Variants of a helical minibinder against a fission yeast SET domain

The target was the SET domain of SET domain and MYND-type zinc finger protein 6 from Schizosaccharomyces pombe.

Target sequence: PLIASVILPEFGKGTVATDNIPIGKIIIRKRVDILSLDSANLTRTCSTCTEEKVKTQRCAACKIIHYCSKGCQKADWPFHKLECKALQASKQNGILPSVCRLLIRLYLLWQKNPAIIEPMEGHQNEFQAVSSSWSDAELIASAASHYTQIYQAELFQKLFCRLAVNAMNLVTSSFDSLGMCLDTILCRLNHSCDPNCQIIFDGAIVQLVSKRDIKKDEQLFISYI

Starting sequence of the 63-residue binder: GYESPKAARLALLLQRNFNLAFDTGDEEVKEVTKKNARALMEKYPGTAFYELFKEVLEALEAS

The site on the target comprised strands bearing Arg29, Gln198, Ile200, Asp202 and Val209, together with loops that included Ile23 to Ile26 and Ser173 to Asp176. The binder faced it with its first two helices. All structures and binding outcomes here were computed, and none was measured experimentally. Each candidate was made from, and compared with, the best design up to that point, called the parent sequence.

Against the starting design, the F53A candidate lost heavily on predicted affinity. Binder Phe53, in helix 3, had no consistent contact with the target, yet with alanine there the complex could not be modeled reliably. The ring may have supported the fold that positions the binding helices. Phe53 was kept.

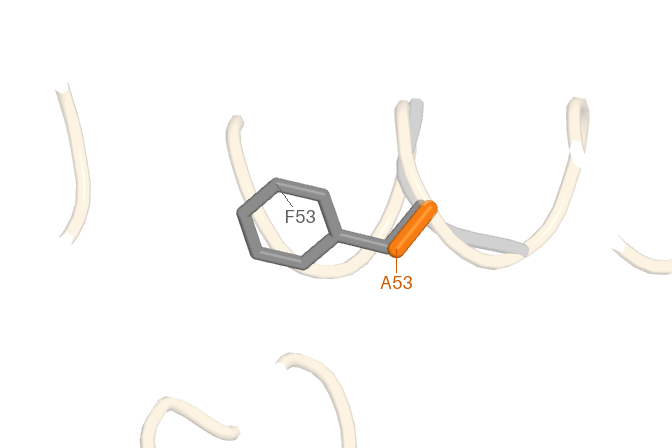
F53A overlaid on the parent's pose, with the old side chain gray, the new one orange, and no target residue (blue in other close-ups) near enough to draw. Each close-up shows one of several predicted models, with close polar atoms joined by dashes; only those that persist from model to model count as bonds in the text.

The modeled complex suggested that L10A tightened binding greatly. In binder helix 1, Leu10 had rested against target Phe175, whereas Ala10 only grazed Ser174 and Phe175. Less bulk may have let the helix settle more comfortably against this loop. The candidate became the parent sequence.

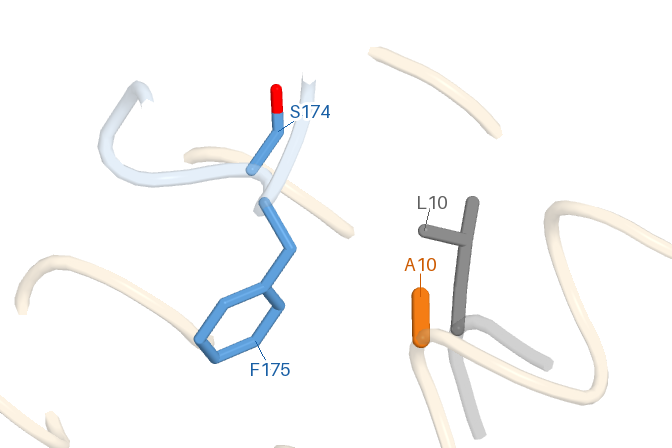
L10A beside target Ser174 and Phe175.

For N36H, the computed result was a loss of binding relative to the parent sequence. Binder Asn36, in helix 2, hydrogen-bonded to the backbone of target Ser173 and lay against Phe175. Histidine preserved both interactions and added packing with Ser173, so the contacts did not explain the loss. The change was dropped.

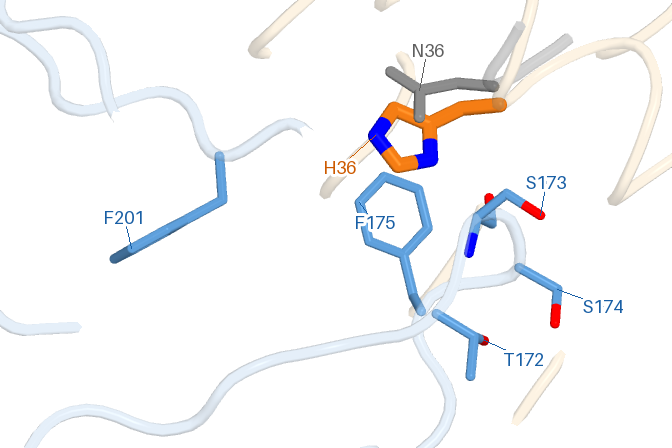
N36H among target Thr172, Ser173, Ser174, Phe175 and Phe201.

The A39H candidate's engagement with the target was predicted to fade sharply. Ala39 in binder helix 2 sat against target Ser173 and Ser174, while histidine touched only Ser173. The ring probably fitted poorly where a methyl group had allowed a close approach. Ala39 stayed.

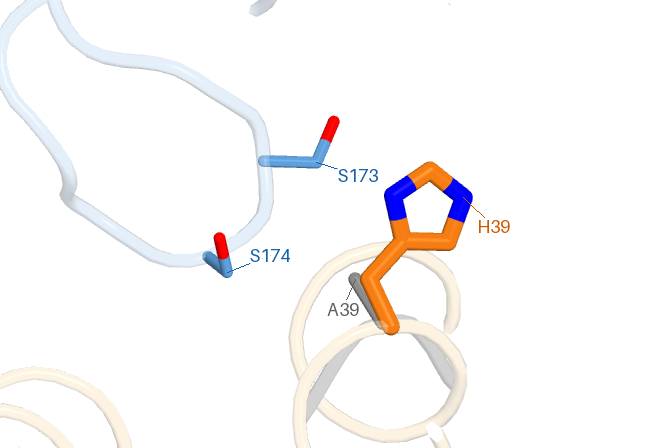
A39H next to target Ser173 and Ser174.

Against the parent sequence, L20Y lost by a wide margin on predicted affinity. Leu20 in binder helix 1 nestled against target Gln198, Ile200 and Val209, and the tyrosine variant had no dependable placement. This largely nonpolar patch seemed to suit leucine better than a longer, rigid ring with a polar tip. Leucine was retained.

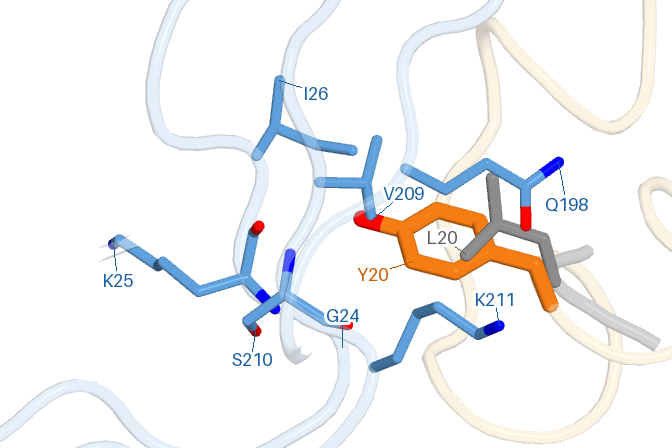
L20Y overlaid on the parent's pose, near target Ile26, Gln198, Val209 and Lys211.

Modeling suggested that R9K and N17T together loosened binding. Both lay in binder helix 1, where neither arginine nor lysine at position 9 held a lasting target contact. Binder Asn17 had hydrogen-bonded to target Gln198, which threonine scarcely reached. The missing bond was a plausible cause, though the changes were not tested separately. Neither was kept.

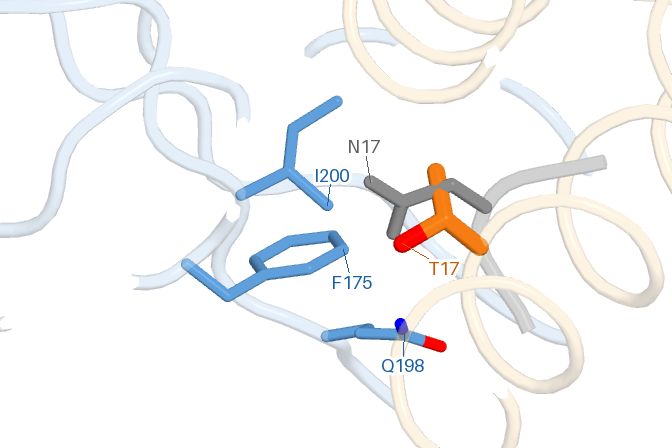
N17T with target Phe175, Gln198 and Ile200.

For L12R with F49V, the computed result was a gain in binding. Binder positions 12, in helix 1, and 49, in helix 3, made no persistent target contact before or after. The contacts therefore offered no explanation, and neither change could be credited alone. Both entered the parent sequence.

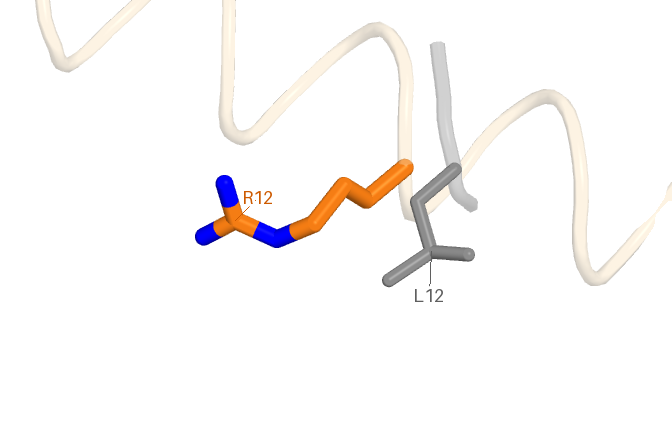
L12R, with no target residue close enough to draw.

With N36V, predicted engagement fell steeply, and no reliable bound arrangement emerged. A valine side chain cannot make the hydrogen bond that binder Asn36 formed with the backbone of target Ser173. Taken with the histidine result, this suggested that both asparagine's polarity and its compact shape mattered. Asn36 remained.

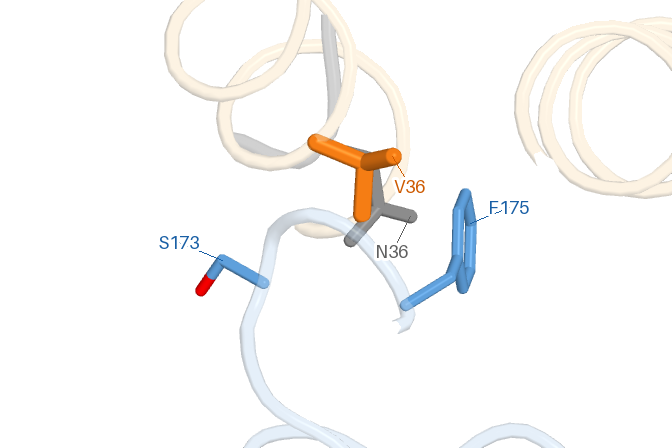
N36V overlaid on the parent's pose, beside target Ser173 and Phe175.

The candidate combining L20M and Y44L lost badly on predicted affinity. In the parent, binder Leu20 lay against target Gln198 and Val209, and binder Tyr44, in a loop, brushed target Asp176. The variant's position on the target was uncertain. Losing leucine's branched shape would fit the L20Y result, but Y44L could also have contributed. Both were discarded.

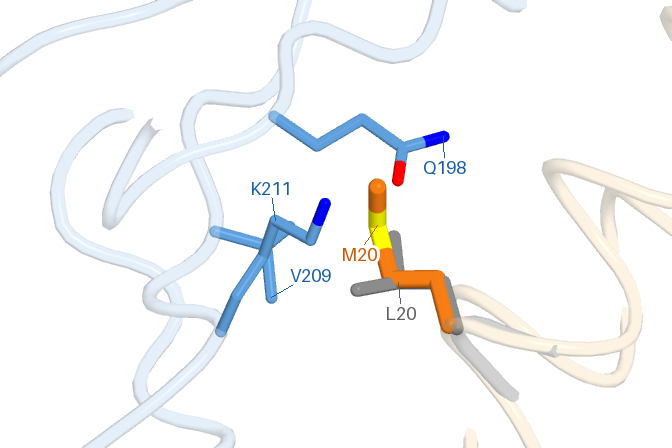
L20M overlaid on the parent's pose, near target Gln198, Val209 and Lys211.

The modeled complex indicated that F22M tightened binding. Neither phenylalanine nor methionine at this position in binder helix 1 touched the target consistently, leaving the gain unexplained by contacts. Met22 was carried forward.

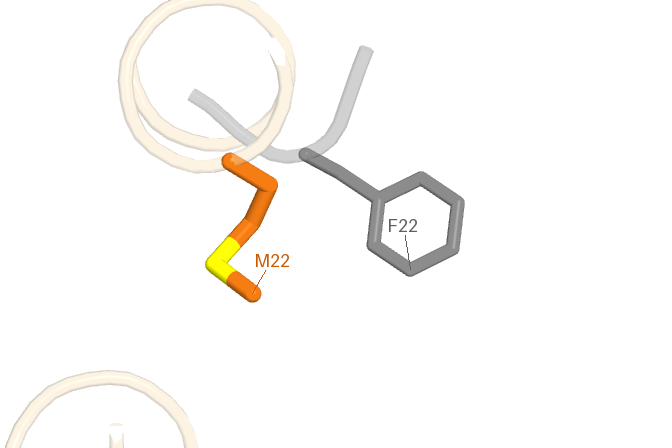
F22M, with no target residue within drawing distance.

For K35E, the prediction was a large loss of binding. Lys35 in binder helix 2 had leaned on target Ser173 and formed a salt bridge with Asp202, while the glutamate variant could not be placed with confidence. Reversing the charge probably turned attraction to Asp202 into repulsion. Lys35 was kept.

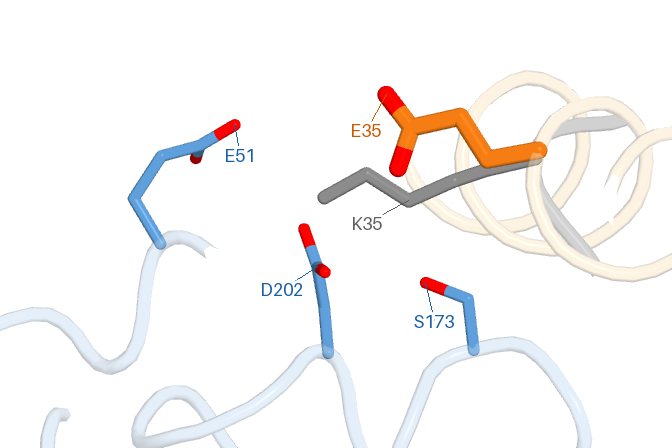
K35E overlaid on the parent's pose, with target Glu51, Ser173 and Asp202.

The A10F candidate's engagement was predicted to weaken greatly. Binder Ala10 lightly touched target Ser174 and Phe175, and phenylalanine gave no well-defined complex. As alanine had also outranked leucine, crowding against this loop was the likely explanation. Ala10 stayed.

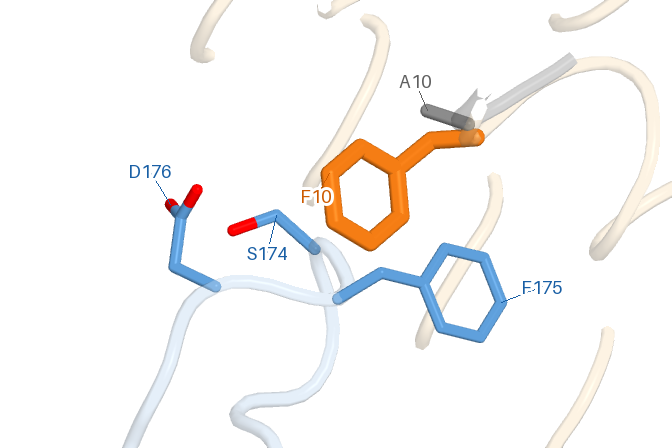
A10F overlaid on the parent's pose, beside target Ser174, Phe175 and Asp176.

Against the parent sequence, D23N fell far behind on predicted affinity. Asp23 in binder helix 1 only skimmed target Gly24, and asparagine held no regular contact. So small a difference in contact did not account for the loss, though the negative charge may have mattered. The change was set aside.

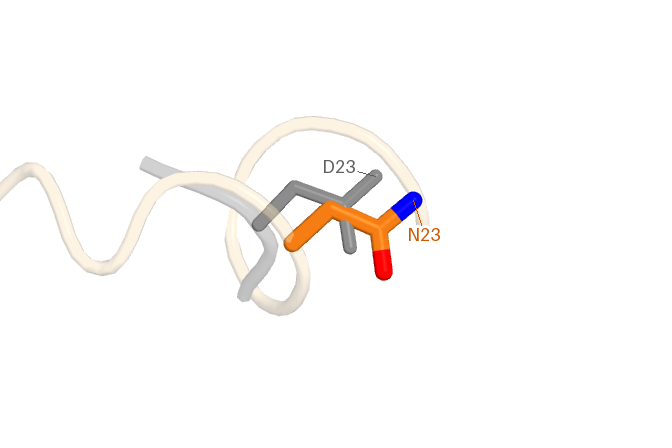
D23N, with no target residue near enough to show.

Modeling suggested that D26V tightened binding. Asp26, in the loop between the binder's first two helices, had touched target Ile26 and formed a salt bridge with Arg29. Valine gave up that bridge and packed against target Gly24 and Ile26. Elsewhere, binder Leu20, Thr24 and Glu28 gained contacts with target Lys211, Ile23 and Ile26, respectively. An uncharged side chain may have been easier to accommodate beside the target's isoleucine. Val26 joined the parent sequence.

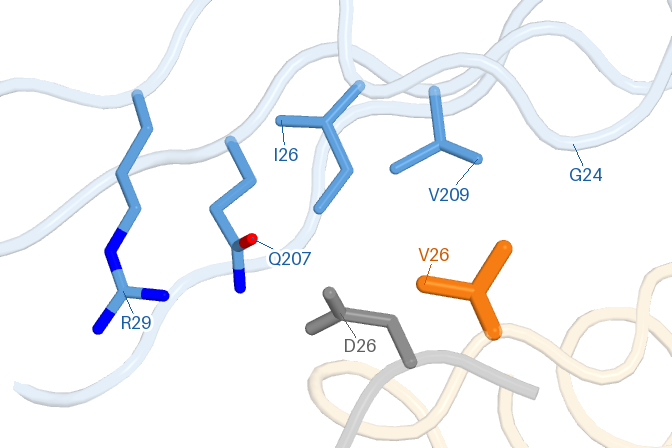
D26V among target Gly24, Ile26, Arg29, Gln207 and Val209.

For V26A, computed binding was about level with the parent sequence. Binder Ala26 still touched target Gly24 but no longer reached Ile26. Target Val209 gained contact with binder Val29 and lost it with Leu20, and the hydrogen bonds from binder Arg16 and Asn17 to the target disappeared. The tie despite these shifts suggested that removing aspartate had mattered more than valine's particular shape. Val26 was retained.

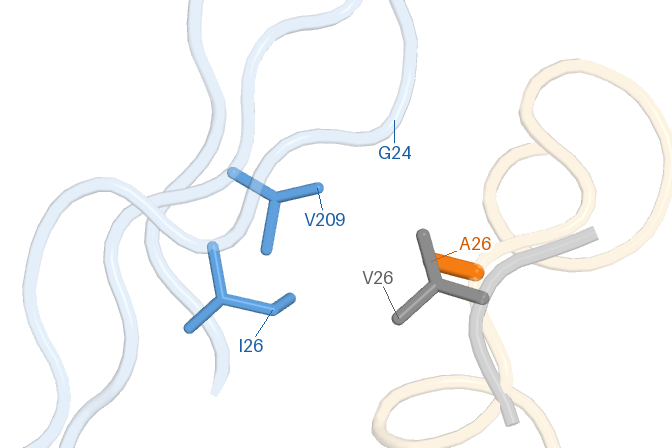
V26A with target Gly24, Ile26 and Val209.

The best design overall carried L10A, L12R, F22M, D26V and F49V. It ranked far above the start in predicted binding, and its interface was modeled with confidence.

Final sequence: GYESPKAARAARLLQRNFNLAMDTGVEEVKEVTKKNARALMEKYPGTAVYELFKEVLEALEAS

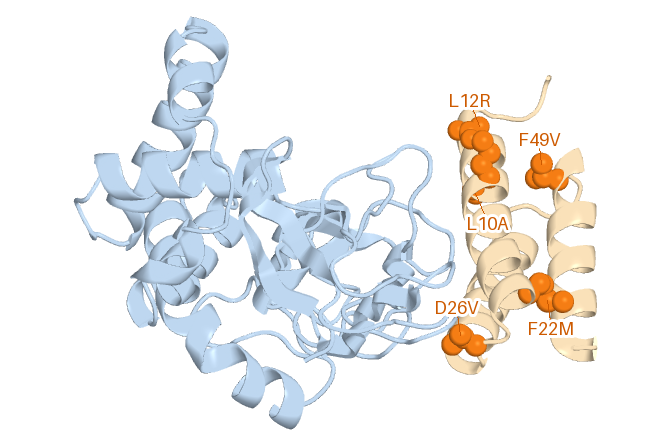
The final complex, with the target pale blue, the binder pale orange, and side chains that differ from the start as orange spheres.

The predictions favored a binder that covered the target's strands with aliphatic side chains: binder Leu20 against Ile200 and Val209, with binder Val29 and Val32, both untested, also on Ile200. Facing the target loop around Phe175, they favored alanine at binder positions 10 and 39, while the untested Leu13 and Leu40 packed against that phenylalanine. The preferred polar contacts were binder Asn36 to the target Ser173 backbone, binder Lys35 to target Asp202 and, less certainly, binder Asn17 to target Gln198. Binder position 26 did best with a small nonpolar residue.

Binder Phe53, Asp23, Met22 and the pair Arg12 and Val49 were also favored despite little or no target contact. The predictions argued against bulk at binder positions 10 and 39, tyrosine at 20, histidine or valine at 36, and a negative charge at 26 or 35.